An asparagine in a short loop between two strands is the landmark of this site, with an arginine just before it and a glycine and a tyrosine just after. The target is the product of a predicted open reading frame, possibly a single domain of it, and the binder is an antibody Fv. All structures and binding effects here come from a prediction model, and none was measured in a lab.

Target: MARYMREDLRNDLKGINEVAKERGKVTYLEAQGRNGYTGLDEYSSITNRCIRTIKCGTPKECLHAALEWAI

Starting Fv: VH: QVQLVQSGAEVKKPGSSVKVSCKASGGTLSNYFVSWVRQAPGQGLEWMGGIAPLEGTANYAQKFQGRVTITADESTSTAYMELSSLRSEDTAVYYCARRPNYEYVDDDDDFDYSDIWGQGTTVTVSS VL: QSALTQPASVSASPGQSITISCTGTSSDIGYKYPVSWYQQHPGKAPKLLIFDDNKRPSGVSHRFSGSKSGNTASLTISGLQAEDEADYYCSSLDDDNVNVFGTGTKVTVL

In silico complex, binder last:
């Protein structure tokens, strides 16, 4: 199957988080399940606690939100 | 075509438990999210909890935490909701519903994006 | 407790358009949580009309449309017909990862 899954998103987030860190962000993104959706959450690199939800939707929708977040 | 068929009406005494079943006929629950929703007479819809069968974890509304247990049996395509310590205010129609779990639905298929609801199960709690 | 706030009732004549609002108490159902809309006739299970804010499932009339702006989602029924007389509920997630339903709106066709 050629569909985009949450695990593919997690792999892409590794690169997105690396770019964000190089640009000076002190936060990072993680993806997790949310009642049949994927939740994309922002965490503090200092505390490792969740700050907020960026997007809740499909893995592709969360990828688009993550790319916008990293700009 | 695909139907969610729920177990029949129940009359229960306060303090007892009820277990309602929800079987997918002509389909599956595996790649869906299954919710349990109740509606007291003359009242609105109230979400109780749900389960993604392939992930094996259930999530519950805080109001029901500790009293409700939601499970799924993939081999029979059946979900269950058990509510314990029943009170008169638990008198309601109980529905199951499935909707796509976007983790497991192929997004390049024009597969069923609508949810499907069971017929409802009336549970009456009286002395 | 959590409810998405809807008007208790809305009425209009056949052929008119109505809009039902759905407003959350949390700060932002508008961009991060998808909203669904349901129709329920008396004695029947709810039926999905709109998912993902503005998408219609197959078989749902184009007379139903959804939109979302800020903390408010809206269901619009154009060309009102007698069979549209029913209760309508919105639904979304809250910040605690709990599904919530709106308070419900009774639509009366005059």
């Amino acid at each position: 199957m050629a569909r985009y899954m949450r695990e593919d998103l997690r792999n892409d987030l590794k690169g997105i988080n690396e770019v964000a860190k190089e640009r000076g962000k002190v936060t990072y993104l993680e993806a997790q399940g949310r009642n049949g959706y994927t939740g994309l959450d922002e965490y503090s690199s200092i505390t490792n606690r969740c700050i907020r939800t960026i997007k809740c939707g499909t893995p592709k929708e969360c990828l688009h939100a993550a790319l916008e977040w990293a700009i | 075509q695909v139907q969610l068929v729920q177990s029949g009406a129940e009359v229960k005494k306060p303090g007892s438990s009820v277990k309602v079943s929800c079987k997918a006929s002509g389909g599956t629950l595996s790649n869906y999210f299954v919710s349990w929703v109740r509606q007291a007479p003359g009242q609105g819809l109230e979400w109780m909890g749900g389960i993604a069968p392939l992930e094996g974890t259930a999530n519950y509304a805080q109001k029901f935490q500790g009293r409700v247990t939601i499970t799924a049996d993939e081999s029979t395509s059946t979900a269950y909701m058990e509510l314990s310590s029943l009170r008169s205010e638990d008198t309601a129609v109980y529905y199951c519903a499935r909707r796509p779990n976007y983790e497991y639905v192929d997004d390049d298929d024009d597969f069923d994006y609508s949810d499907i609801w069971g017929q409802g199960t009336t549970v009456t709690v009286s002395s | 407790q959590s409810a998405l706030t809807q008007p208790a009732s809305v009425s209009a004549s056949p052929g008119q358009s109505i809009t039902i609002s759905c407003t959350g108490t949390s700060s932002d159902i508008g961009y991060k949580y998808p909203v669904s809309w349901y129709q329920q006739h008396p004695g029947k299970a709810p039926k999905l009309l709109i998912f993902d804010d503005n998408k219609r499932p197959s078989g749902v009339s184009h007379r139903f449309s959804g939109s979302k702006s800020g903390n408010t989602a809206s269901l619009t029924i154009s060309g009102l017909q007698a069979e549209d007389e029913a209760d309508y509920y919105c639904s979304s997630l809250d910040d605690d990862n709990v599904n919530v339903f709106g308070t419900g709106t009774k639509v009366t066709v005059l």

Binder residues carry H: for the heavy chain or L: for the light chain, and target residues have no prefix. Numbering runs sequentially along each chain and follows no antibody scheme.

In the starting model, H:N59, H:R99, L:N97 and L:N99 hydrogen bond to the landmark, N35. CDR-H3 runs past G36 and Y37 and forms salt bridges with R6 and K60, while CDR-L1 lies against T53 and C56.

The first candidate is H:D106N, at a CDR-H3 aspartate that only grazes R3. Computed binding is essentially unchanged. The asparagine rests against R3 and neighboring H:D107 picks up a hydrogen bond to T58, but the charge at H:106 seems to matter little. The starting Fv remains the best design so far.

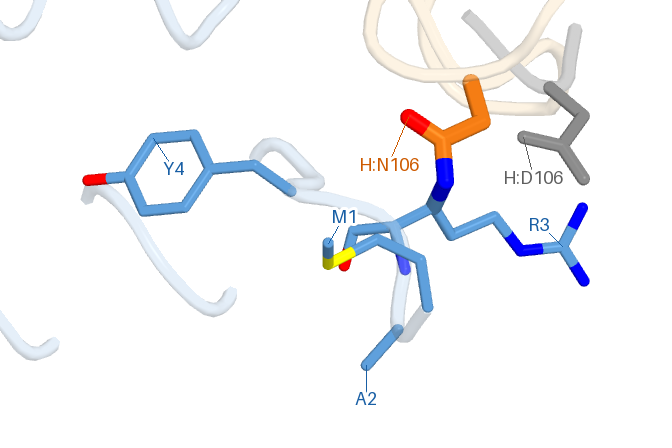
H:D106N beside target residues M1, A2, R3 and Y4, with the old side chain in gray, the new one in orange and the target in blue. Each close-up shows one of several predicted models, with close polar atoms joined by dashes; the description keeps to bonds found in a majority of the models.

Next comes H:F33L/L:N97K. The CDR-H1 phenylalanine lies against N35 and G36, while the CDR-L3 asparagine touches R34 and hydrogen bonds to N35 through its backbone. Computed binding goes up, and both edits are kept. The leucine touches only G36, and the lysine lies along R34 despite their like charges. Elsewhere, H:E103 gains a hydrogen bond to T38. A smaller side chain at H:33 may let the loops settle differently, but the two edits cannot be judged separately.

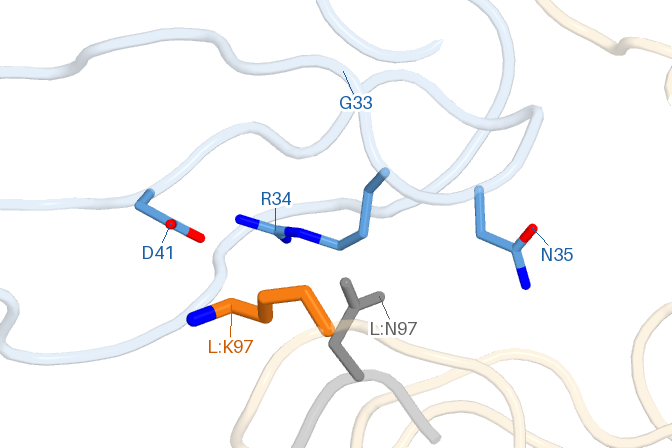
L:N97K with target residues G33, R34, N35 and D41.

H:Y102A removes a CDR-H3 ring that sits against G36 and Y37, at a residue whose backbone pairs with that of G36. This candidate underperforms badly in silico and is dropped. The model can no longer place the Fv reliably. Alanine could make the same backbone hydrogen bond, so the likely loss is the ring's packing, which may also hold that backbone in position.

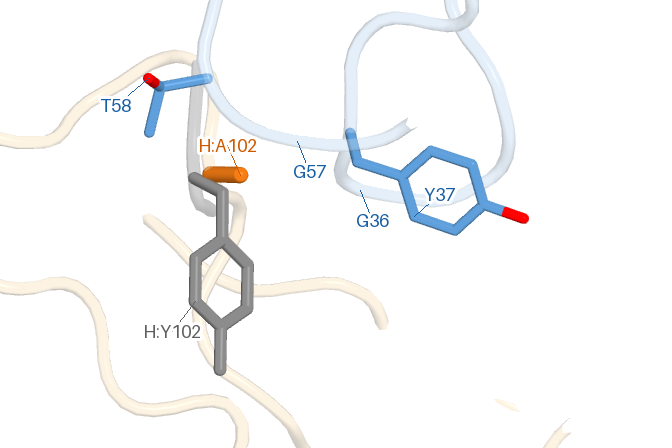
H:Y102A with target residues G36, Y37, G57 and T58.

H:T57I changes a CDR-H2 threonine that has no consistent contact with the target. It outperforms the best design so far in silico and is carried forward. The isoleucine makes no lasting contact either, but CDR-H3 engages differently: H:N101 touches G36, H:E103 pairs backbones with G36, and H:D109 forms a salt bridge with R3. The effect is presumably indirect.

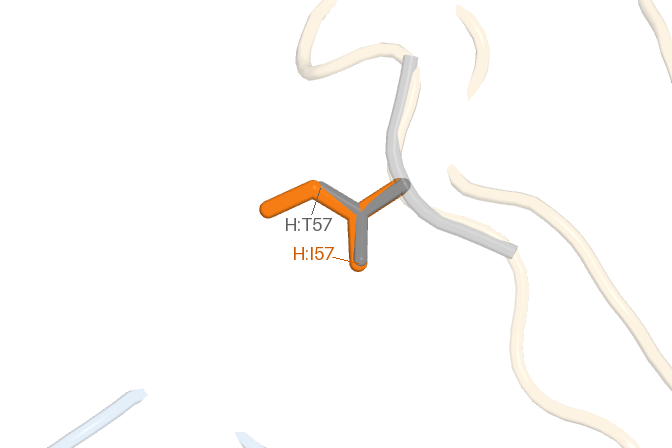
H:T57I, with the old binder laid onto the new pose and no target residue near enough to draw.

In CDR-L1, L:P34I replaces a proline nestled against Y37 and C56. Computed binding goes down sharply, so the proline stays. No dependable pose emerges. Isoleucine is also hydrophobic, which suggests that this spot needs proline's compact shape or its restraint on the backbone.

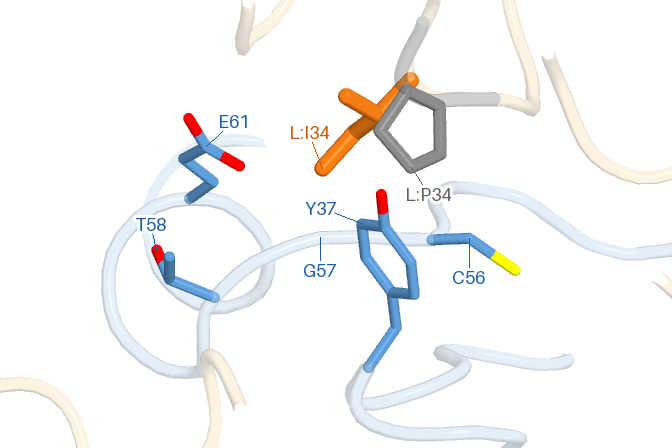
L:P34I with target residues Y37, C56, G57, T58 and E61.

The pair H:D109F/L:N99D alters the CDR-H3 aspartate that bridges to R3 and a CDR-L3 asparagine that by now only brushes N35. Computed binding goes up, making this the best design so far. The phenylalanine lies against M1, and the new aspartate hydrogen bonds to N35. A carboxylate is a good acceptor for an asparagine amide, and an aromatic ring suits methionine. Either could offset the lost salt bridge.

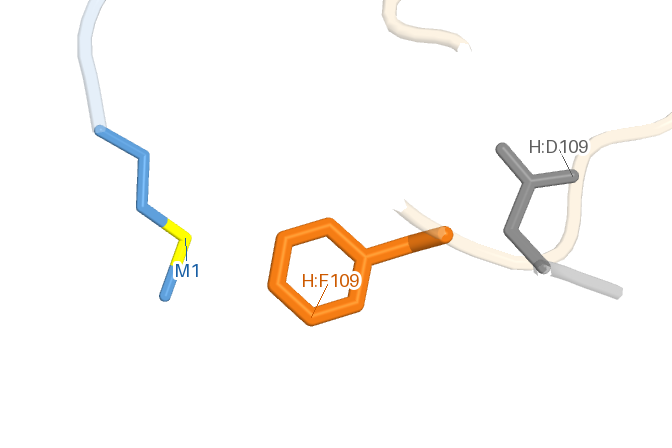
H:D109F near target residue M1, with the old binder laid onto the new pose.

L:D52E/L:D99K lengthens a CDR-L2 aspartate that sits near the like-charged E61, and reverses the charge of the aspartate bonded to N35. The result underperforms by a wide margin in silico, and neither edit is kept. The pose becomes too uncertain to read. Lysine cannot accept a hydrogen bond with its side chain and would add positive charge near R34, while glutamate could press closer to E61. Either or both may be responsible.

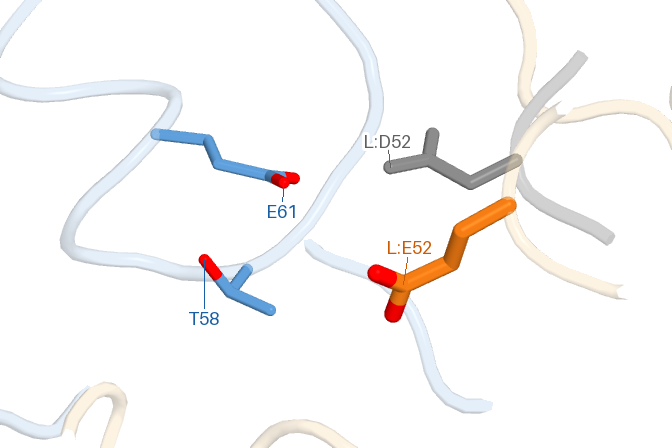
L:D52E with target residues T58 and E61.

In H:E103F/L:K97T, the outgoing CDR-H3 glutamate forms a salt bridge with R6, hydrogen bonds to T38 and touches Y37. The outgoing lysine lies along R34. Computed binding goes down steeply and the pair is discarded. The model finds no convincing placement. Phenylalanine can make neither of the glutamate's polar interactions, a plausible cause, though the threonine may contribute.

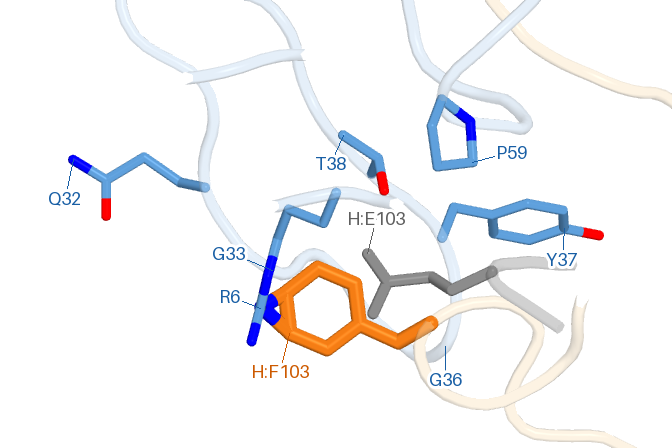
H:E103F with target residues R6, Q32, G33, G36, Y37, T38 and P59.

H:N101D puts a charge on a CDR-H3 residue that rests against G36. Although the shape hardly changes, it underperforms heavily in silico and is set aside. The aspartate still touches G36, but H:N59 loses its hydrogen bond to N35, and H:E103 lets go of Y37 and T38. Glycine offers no countercharge, so a partly buried carboxylate may unsettle the surrounding network.

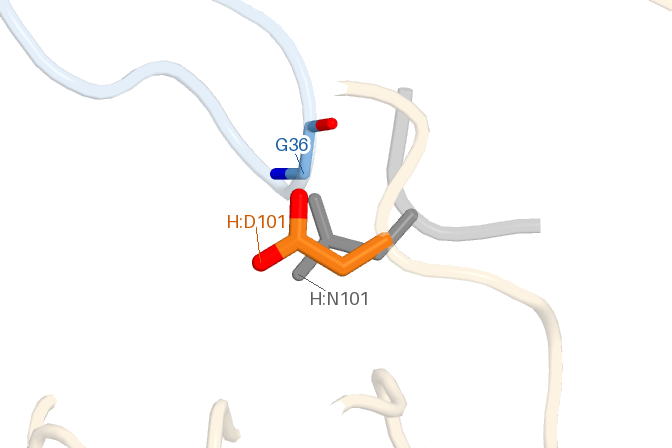
H:N101D against target residue G36.

H:S114D also introduces an aspartate, this time near the base of CDR-H3, where the serine has no regular target contact. Here computed binding goes up, and the edit joins the best design so far. The aspartate stays off the target too, and the only new contact is between H:Y102 and G57. Better support for the loop is possible, but the contacts do not establish a reason.

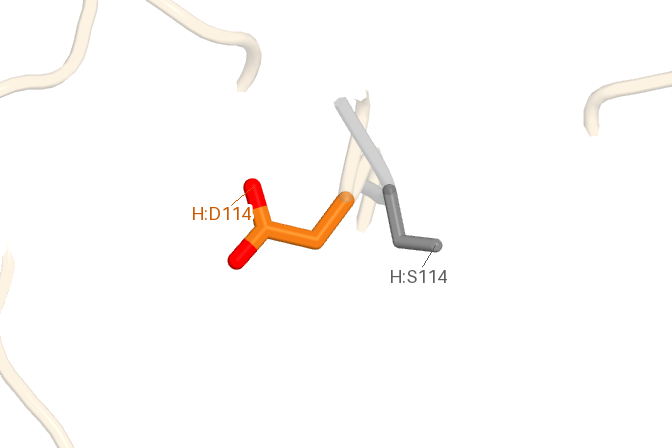
H:S114D, with no target residue close enough to be shown.

With H:N59D, the edit falls on the CDR-H2 asparagine that hydrogen bonds to N35. The candidate underperforms in silico, so the asparagine is retained. On paper the new contacts look attractive: a salt bridge with R34 and a hydrogen bond to the N35 backbone. The cost of stripping water from a carboxylate, or of losing the amide's donor group, may outweigh them.

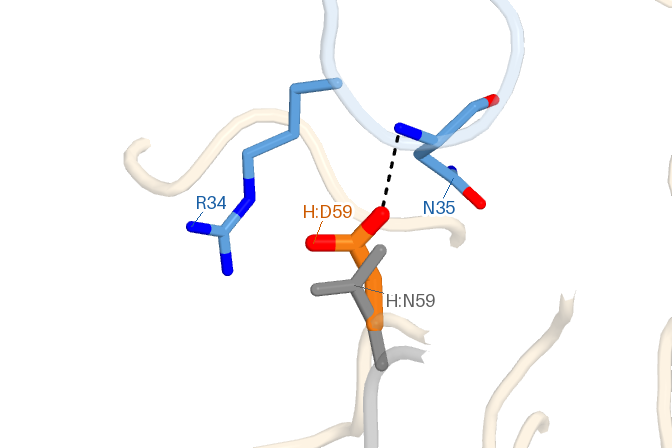
H:N59D with target residues R34 and N35.

H:Y102H tries a smaller ring in place of the tyrosine, which now spans Y37, G57 and T58 while pairing backbones with G36. Computed binding goes down a long way, and the tyrosine stays. Histidine preserves the backbone bond and the contacts with Y37 and T58, but does not reach G57. Together with the alanine result, this suggests that the site needs the bulk of a larger ring.

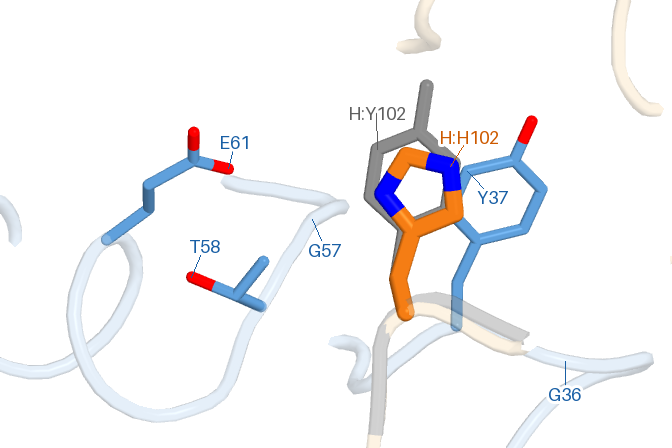
H:Y102H with target residues G36, Y37, G57, T58 and E61.

L:Y33S trims another tyrosine, which lies against T53 and C56 in CDR-L1. In silico it performs about level with the best design so far, and it is not adopted. Serine only skims C56, while L:K97 gains a hydrogen bond to T53. Either this ring contributes little or the new bond compensates.

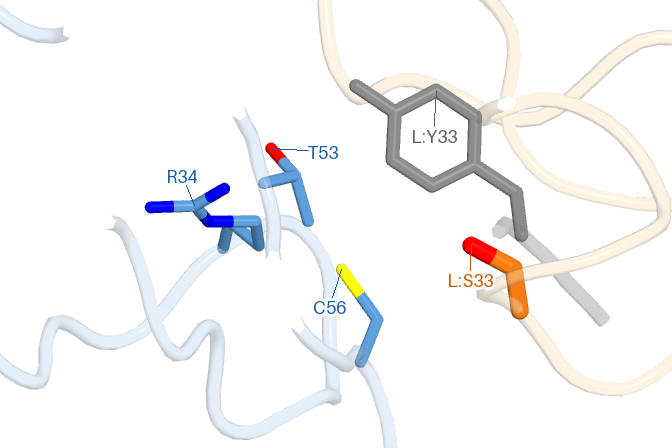
L:Y33S with target residues R34, T53 and C56.

H:E103Y/L:D99N replaces the glutamate that holds R6 and T38, and returns the aspartate bonded to N35 to its original asparagine. It underperforms severely in silico and is rejected. No reliable pose is found. Earlier designs docked with asparagine at L:99, and the other candidate with an aromatic at H:103 also lost its pose. Suspicion therefore falls on removing the glutamate, although that change is never tested alone.

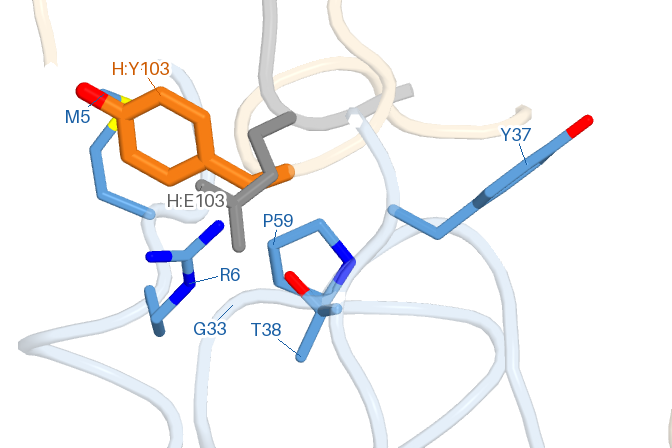
H:E103Y with target residues M5, R6, G33, Y37, T38 and P59.

H:N101H/L:L93M changes the asparagine against G36 and a CDR-L3 leucine that touches R34 and Y37. Computed binding goes down markedly, and both edits are left behind. Histidine still meets G36 and methionine extends to C56, but H:E103 no longer lies against Y37 and T38. The H:N101D candidate also disturbed that glutamate, hinting that H:101 helps position it, though the methionine could share the blame.

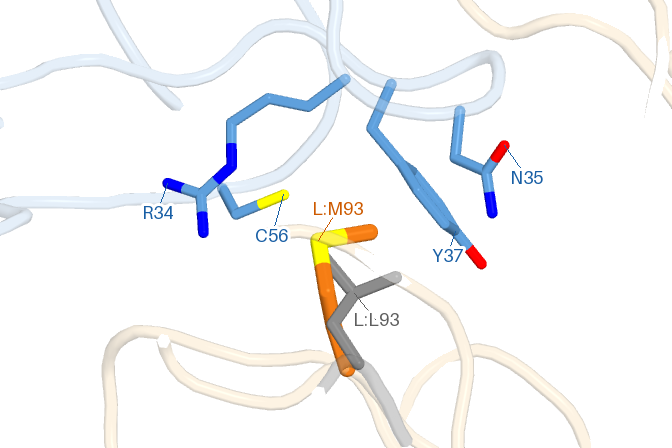
L:L93M with target residues R34, N35, Y37 and C56.

The best design overall carries H:F33L/H:T57I/H:D109F/H:S114D and L:N97K/L:N99D. It far outperforms the starting Fv in silico, with a confidently predicted interface. In this model H:F109 lies against K60 and E61, so its earlier contact with M1 should not be relied on.

Final Fv: VH: QVQLVQSGAEVKKPGSSVKVSCKASGGTLSNYLVSWVRQAPGQGLEWMGGIAPLEGIANYAQKFQGRVTITADESTSTAYMELSSLRSEDTAVYYCARRPNYEYVDDDFDFDYDDIWGQGTTVTVSS VL: QSALTQPASVSASPGQSITISCTGTSSDIGYKYPVSWYQQHPGKAPKLLIFDDNKRPSGVSHRFSGSKSGNTASLTISGLQAEDEADYYCSSLDDDKVDVFGTGTKVTVL

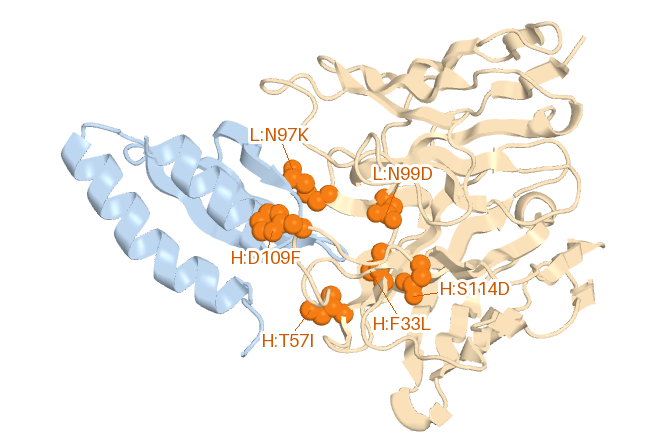
The whole final complex, with the target in pale blue, the binder in pale orange and side chains that differ from the start as orange spheres.

For this target, the predictions favor a binder that wraps the stretch from R34 to T38. N35 is best met by hydrogen bonding partners: a neutral amide at H:59, arginine at H:99 reaching its backbone, and probably aspartate at L:99. The surface formed by G36, Y37, G57 and T58 favors a full tyrosine ring at H:102, with a small neutral amide at H:101 and proline at L:34 against Y37 and C56. R6 and T38 appear to want the glutamate at H:103. There is more freedom at H:106 and L:33, and positions off the interface can help, as isoleucine at H:57 and aspartate at H:114 do.

The predictions argue against shrinking H:102, putting isoleucine at L:34, or placing aspartate at H:59 or H:101, even when it adds a salt bridge. Aromatics at H:103 and lysine at L:99 also look unfavorable, though that evidence comes only from paired edits.